Q: The target is a STAS/SEC14 domain-containing protein from Gammaproteobacteria, with this sequence: MSFEQHGTYHLWCVDSVLYAELLGTWNKEAALNFSRDFKALAGQFNAPWAHLVYLEEWGLCTPDVIEVIQSLVEWCIENDLRRAAQIYSKSGLKEAFLGRMVVEEFGNFKRAVFDDPINAANWLNQQGFNASTHKPHEM

The binder is a nanobody, which starts as: QLQLVESGGGLVQAGGSMRLSCAASGTDRLPAMGWHRQAPGKQRELVAKISLLTPYYDDSVKGRFTISRDNTKNTVYLQMNSLKVEDTAVYYCAALRRKDEPPEYWGQGTQVTVSS

Co-folded model of the target and the binder:
Amino acid sequence: MSFEQHGTYHLWCVDSVLYAELLGTWNKEAALNFSRDFKALAGQFNAPWAHLVYLEEWGLCTPDVIEVIQSLVEWCIENDLRRAAQIYSKSGLKEAFLGRMVVEEFGNFKRAVFDDPINAANWLNQQGFNASTHKPHEM
Amino acid sequence: QLQLVESGGGLVQAGGSMRLSCAASGTDRLPAMGWHRQAPGKQRELVAKISLLTPYYDDSVKGRFTISRDNTKNTVYLQMNSLKVEDTAVYYCAALRRKDEPPEYWGQGTQVTVSS
């Protein structure tokens, strides 16, 4: 029996890039489901991979959501994540909220922030990861 | 390879505070680092460890010790407060590939002595 999830996400994988779109304010059930589904997709990679994530519409979260996401970030870096492109418009509140769940760089891993999906995808392509801005769940 | 160099040990009175540092250098980068200690005649035991974002503490030090890291300096710190005579030990920095795996690299150790 599962508890009711609040908040939504979309996950998809093309080539060596794992994409996510995070929507609304999450509860712990949403974070646990996201982490499970994310790891299932990322576990299929046999080589270094990249992540592109849309965060503009992701709301504030409770501390237990933050802890789940922190564990997922650590897992990704331990499992060959090389580049993370994060898409959102910078603000003091958004930066403070997200800052507890990010690693800027470690070894060969690096994070970058963009307010434009085209620039995010271009950066990943410059880094050797074939990325696009197509969202298969839209239109 | 990875080299770990501890600093900050010494003599302190019970109830006092001390901060240990461990600087990592070399070609390897391991995501988890931590501290172990060995008192005379005892086995080396875990004190605290930290992955990239989350710490873990042995129950004997929880609430008194704080582990933190500075990724720009490849340095991990152990802030030790409310020190007890039983905290007297050689403290070793360690680096791990994963938080749930045994340490792969060790520092040379630094002595912490807590006097009553």

Which part of the target is the site?

A: It comprises Q70, S71, V73, E74, I77, E78, R100 and M101 in helices, and N79, V102, V103 and F106 in loops. All structures and outcomes here are computed, not measured. Numbering runs sequentially along each chain, without an antibody scheme. Each round makes one or more swaps in the incumbent, the best design so far, and is judged against it.

Q: How does R29V, in the binder's CDR1, fare?

A: It ranks about the same, so the start remains the incumbent. A long, positive side chain becomes a short hydrophobic one, but neither design can be placed reliably on the target, leaving no contacts to compare.

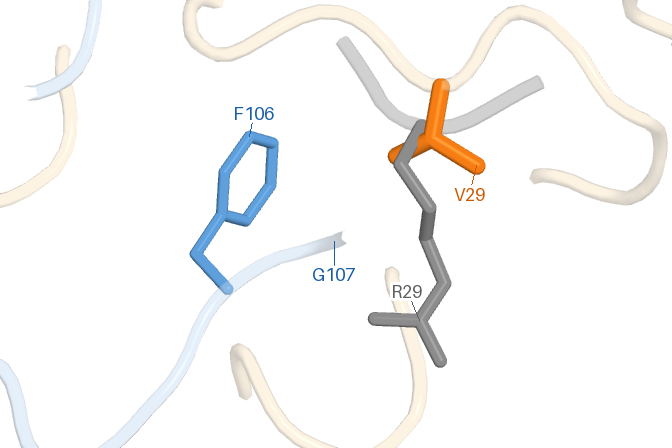
R29V near target F106 and G107, with the old side chain gray, the new one orange and target residues blue. These views use one predicted model apiece and draw its polar contacts as dashes; the text goes by what most predictions agree on, which may be fewer bonds.

Q: What about L52R, in CDR2?

A: It ranks worse and is dropped. The swap puts a charge where there was a hydrophobic side chain. With both placements uncertain, contacts cannot explain the decline.

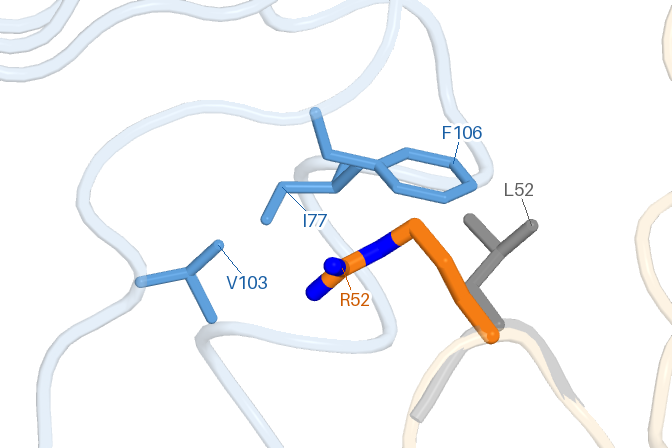
L52R with target I77, V103 and F106, the old binder overlaid on the new pose.

Q: And S51R, next door?

A: This design is more likely to bind, by the model, and becomes the incumbent. The nanobody now has a well-defined position, with its R51 lying against target E74 and forming salt bridges to E74 and E78. A positive charge suits these glutamates, which sit one helical turn apart, and may help settle the binder.

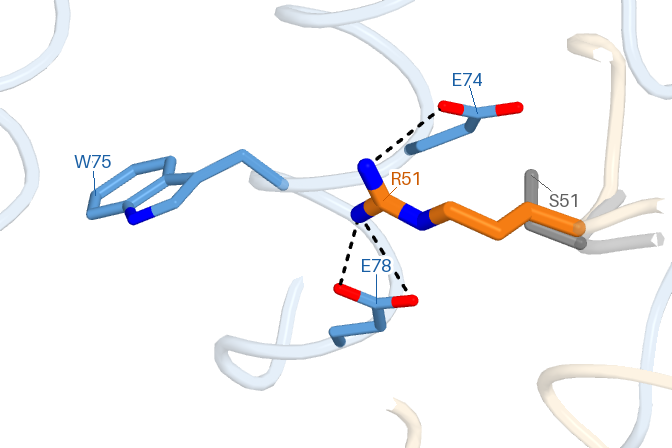
S51R with target E74, W75 and E78.

Q: What happens with R51G at that same position?

A: It is predicted to strengthen binding further, and G51 is carried forward. Glycine gives up the salt bridges and only grazes target E74, but contacts shift elsewhere. Binder P31 now rests on target F106, while binder R98 meets E78 and hydrogen-bonds to N79. Binder D28 and K99 stop packing against target G107 and E78, respectively, and binder R29 loses a hydrogen bond to the backbone of target I77.

Removing the side chain may allow a better overall fit. Smallness alone is an unlikely explanation, since serine ranks below arginine, so glycine's backbone freedom could also matter.

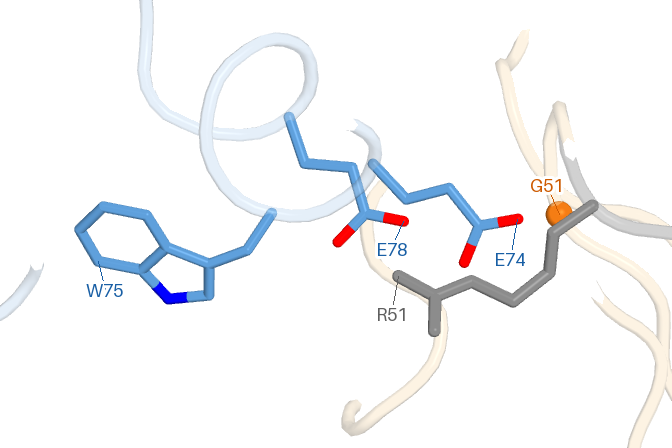
R51G with target E74, W75 and E78.

Q: In CDR3, what does R97K do?

A: It is predicted to be tolerated, with no clear gain, so R97 stays. Arginine and lysine both just brush target E78, and both keep a positive charge near it.

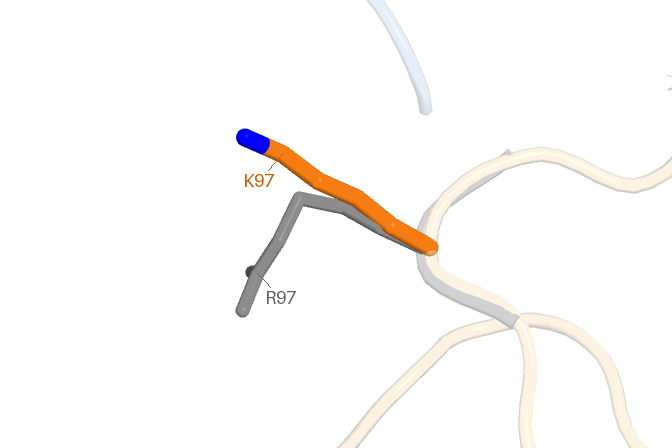
R97K, with no target residue close enough to draw.

Q: And R97L?

A: That swap is predicted to weaken binding and is set aside. Arginine's faint contact with target E78 gives way to no lasting contact at all. Since lysine is tolerated and leucine costs something, positive charge here may help through longer-range attraction to the acidic helix.

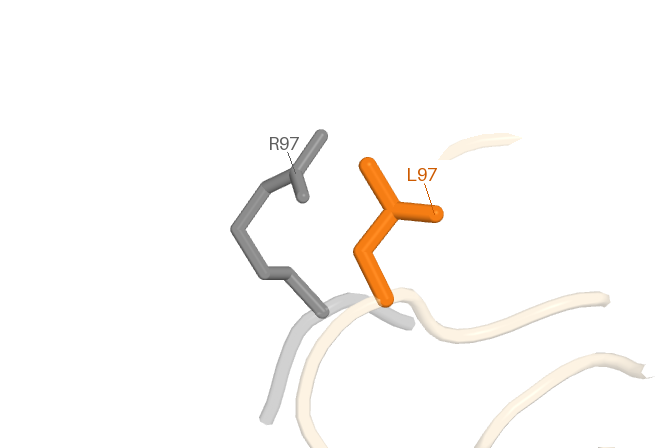
R97L, with no target residue within drawing range.

Q: Back in CDR1, how does R29N compare?

A: It ranks roughly level with the incumbent, which keeps R29. Asparagine lies against target F106 just as arginine does, suggesting that this contact needs neither the charge nor the full length of arginine.

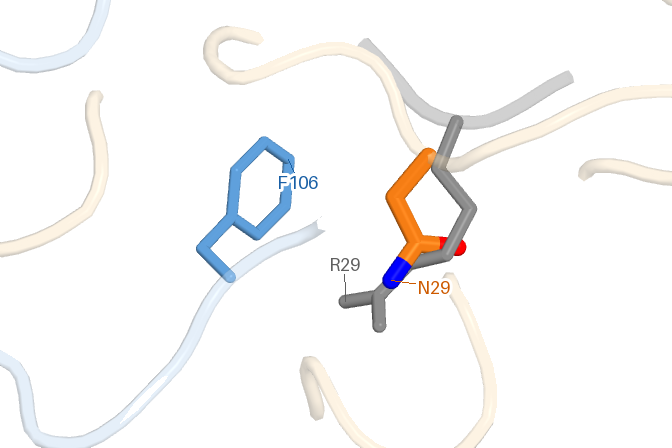
R29N with target F106.

Q: What comes of pairing L52Y in CDR2 with K99Y in CDR3?

A: The pair ranks far worse and is discarded. In the incumbent, L52 nestles against target I77, V103 and F106 and makes a backbone hydrogen bond to E74. Binder K99 has a salt bridge to target E74 and a backbone hydrogen bond with E78. The variant has no dependable placement. Tyrosine may be too bulky at 52, and it removes a charge at 99, but this round cannot separate the effects.

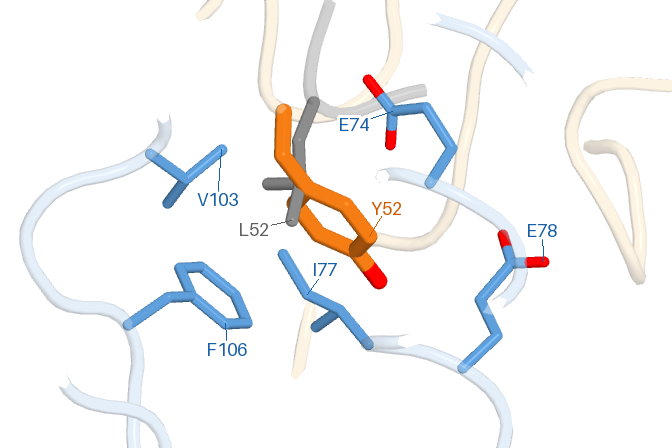
L52Y with target E74, I77, E78, V103 and F106.

Q: What does K99Y do alone?

A: By the model, the variant is less likely to bind, so K99 stays. Tyrosine keeps the backbone hydrogen bond with target E78 but loses the salt bridge to E74, and binder T54 no longer packs against E74. New contacts form between binder L52 and target E74, binder L53 and target M101, and binder R98 and the backbone of target E78, yet they apparently do not make up for these losses. The decline is smaller than with both tyrosines, which suggests that L52Y adds harm of its own.

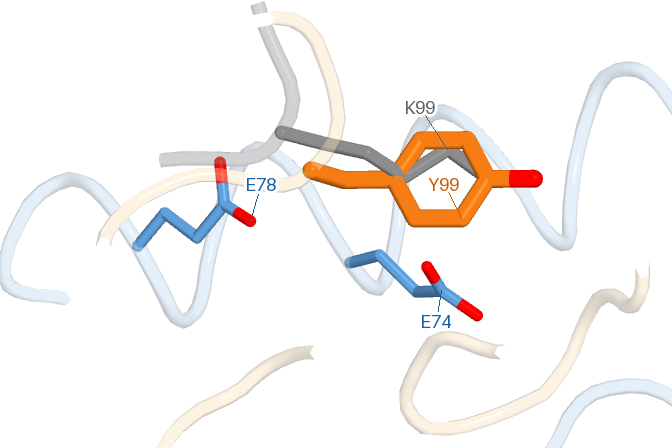
K99Y with target E74 and E78.

Q: How does L53E, in CDR2, turn out?

A: It is predicted to be severely damaging and is not kept. Leucine lies across target Q70, V73, E74 and V103, with a backbone hydrogen bond to E74. With glutamate, the nanobody has no settled position. A negative charge is probably a poor match for a spot lined by valines and another glutamate.

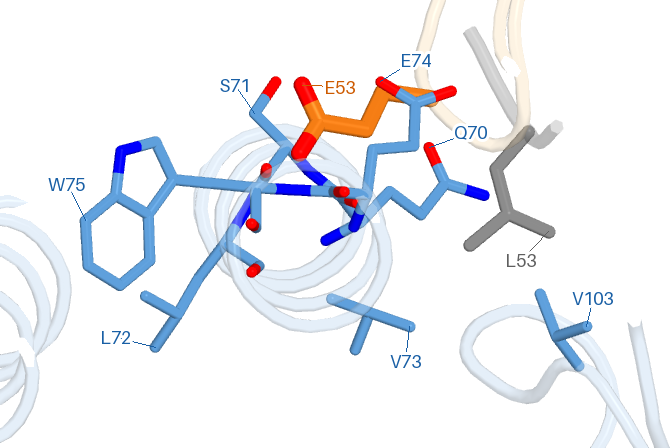
L53E overlaid on the earlier design's pose, with target residues including Q70, V73, E74 and V103.

Q: And L53S together with K99V?

A: This variant ranks far worse, and the incumbent stands. No reliable pose remains. Serine is small and polar, unlikely to cover target V73 and V103 as leucine does, while valine cannot reproduce lysine's salt bridge to E74. Either loss, or both, could be responsible.

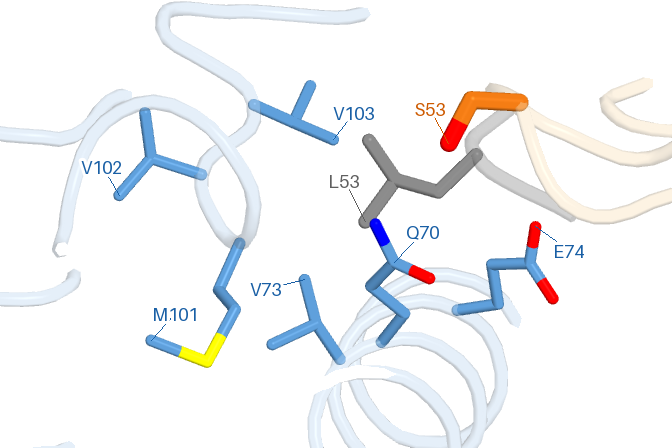
L53S overlaid on the earlier design's pose, with target residues including V73, E74, M101 and V103.

Q: What about R98K, in CDR3?

A: The swap is predicted to be advantageous, and K98 joins G51 in the incumbent. Like arginine, lysine rests against target E78 and hydrogen-bonds to N79. Both offer a positive charge and a hydrogen-bond donor suited to those partners, so the contacts do not explain the gain.

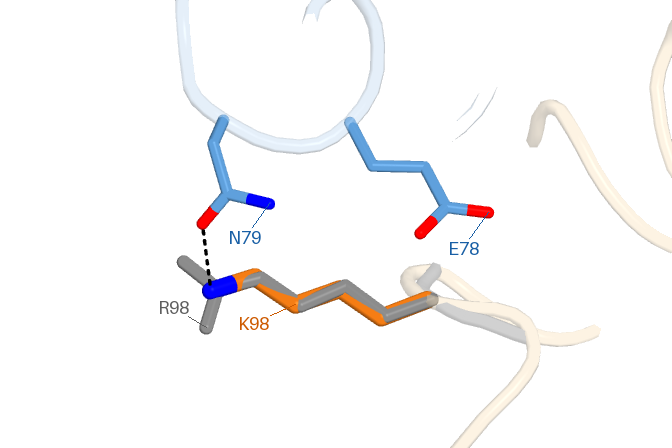
R98K with target E78 and N79.

Q: How do R97K and E104D, both in CDR3, do together?

A: Predicted binding is essentially unchanged, and neither is adopted in this round. Binder position 97 still only skims target E78, and 104 has no persistent target contact before or after. Both swaps preserve charge, which may be why so little changes.

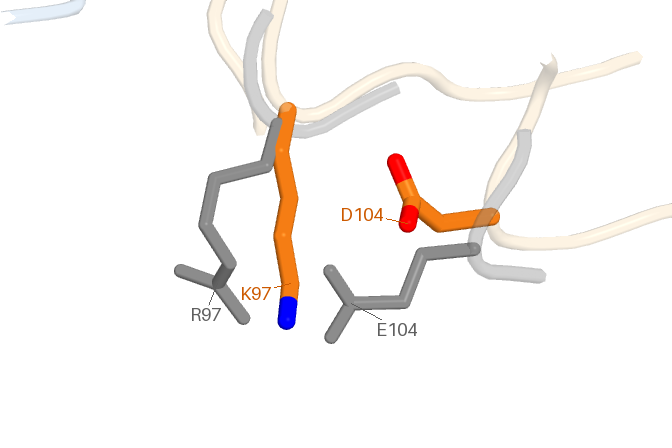
R97K and E104D, with no target residue near enough to show.

Q: What is the result of L53D with R97D?

A: The model makes this design much less likely to bind, so it is dropped. Binder L53's packing around target V73 and V103 and R97's light touch on E78 give way to an uncertain pose. The new aspartates plausibly repel target E74 and E78, though their shares of the damage are unknown.

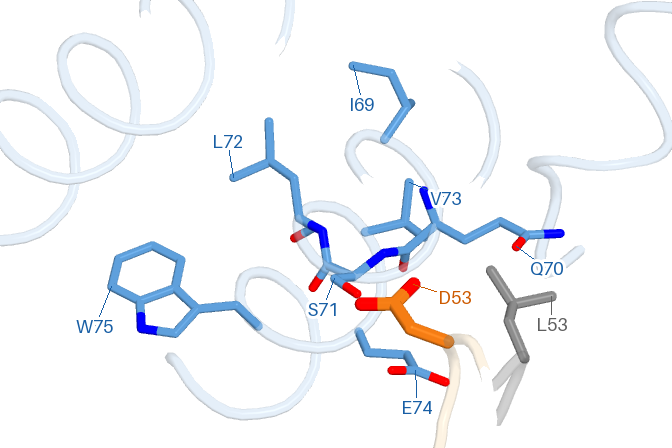
L53D overlaid on the earlier design's pose, with target residues including Q70, V73 and E74.

Q: And L53E, now on the incumbent carrying K98?

A: Again it ranks far worse, and L53 is retained. Leucine's contacts with target Q70, V73, E74 and V103 are replaced by no trustworthy arrangement. The apparent mismatch holds with either arginine or lysine at binder position 98.

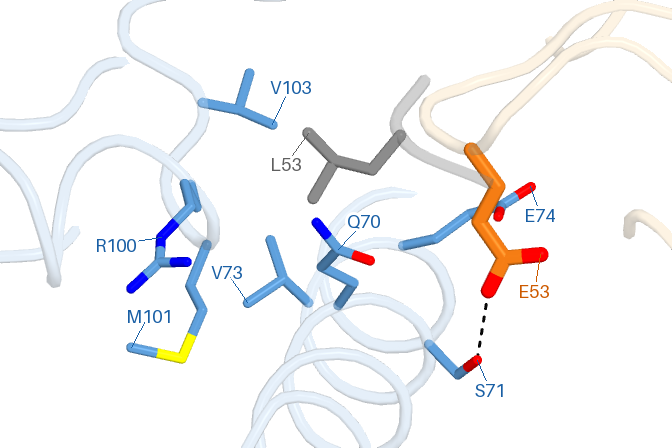
L53E with target residues including Q70, V73, E74, R100 and V103.

Q: What do K98Y and K99R do in combination?

A: They are predicted to weaken binding greatly, so both lysines stay. Binder Y98 still lies against target E78 but lacks the hydrogen bond to N79. Binder R99 keeps the salt bridge to E74 but loses the backbone hydrogen bond with E78. Those missing bonds and the lost charge at 98 may account for the drop, although neither swap is isolated.

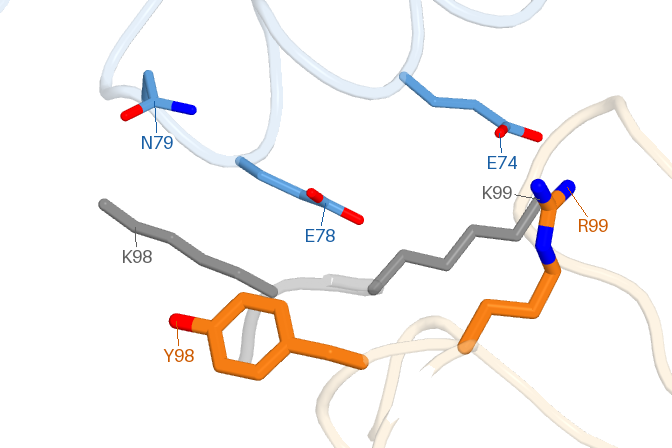
K98Y and K99R with target E74, E78 and N79.

Q: How about P55T in CDR2 with E104D in CDR3?

A: The pair ranks better, and both swaps enter the incumbent. Neither position has a stable target contact before or after, but binder K99 now also packs against target E74. The effect may be indirect, perhaps through loop shape, since replacing proline frees the backbone. E104D brings no clear gain alongside R97K, but neither it nor P55T appears alone, so the credit belongs to the pair.

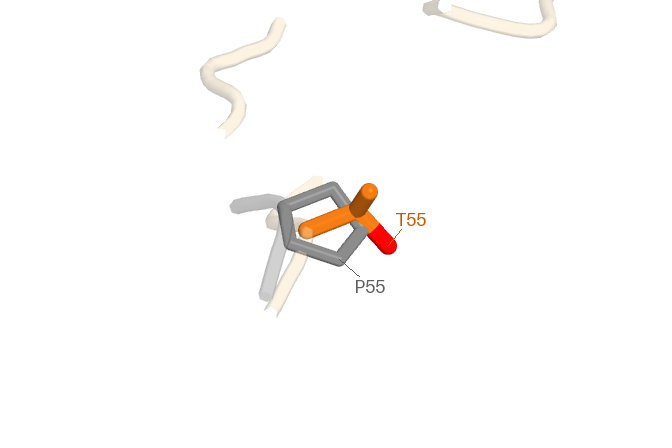
P55T, with no target residue close enough to draw.

Q: Which design is best overall?

A: The one carrying S51G, P55T, R98K and E104D, which ranks far better than the start and has a confidently predicted interface. Its sequence is: QLQLVESGGGLVQAGGSMRLSCAASGTDRLPAMGWHRQAPGKQRELVAKIGLLTTYYDDSVKGRFTISRDNTKNTVYLQMNSLKVEDTAVYYCAALRKKDEPPDYWGQGTQVTVSS

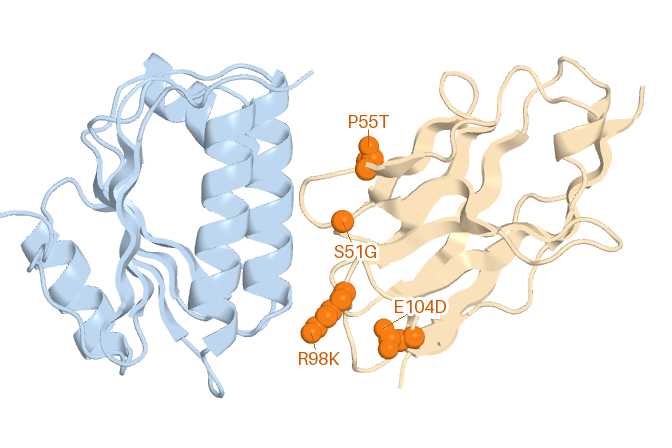
The whole final complex, with the target pale blue, the binder pale orange and side chains that differ from the start as orange spheres.

Q: What does this target want from a binder?

A: The predictions favor hydrophobic packing from CDR2 and positive charge from CDR3. Binder L52 covers target I77, V103 and F106, while L53 spans Q70, V73, E74, M101 and V103. Both leucines and T54 hydrogen-bond to target E74. In CDR3, lysine is the preferred residue among those tried at 98, against target E78 and N79, and at 99, against E74 and E78.

Around that core, the predictions favor glycine at binder position 51, a positive side chain at 97, and T55 with D104. Binder R29 and P31 rest on target F106, with some latitude at 29.

They disfavor acidic residues near the target's glutamates, most clearly glutamate at binder position 53, as well as leucine at 97 and tyrosine at 99. Arginine, and probably tyrosine, are poor substitutes for L52. A salt bridge is also not always worth keeping, as the design with glycine at 51 ranks above the one whose arginine pairs with both glutamates.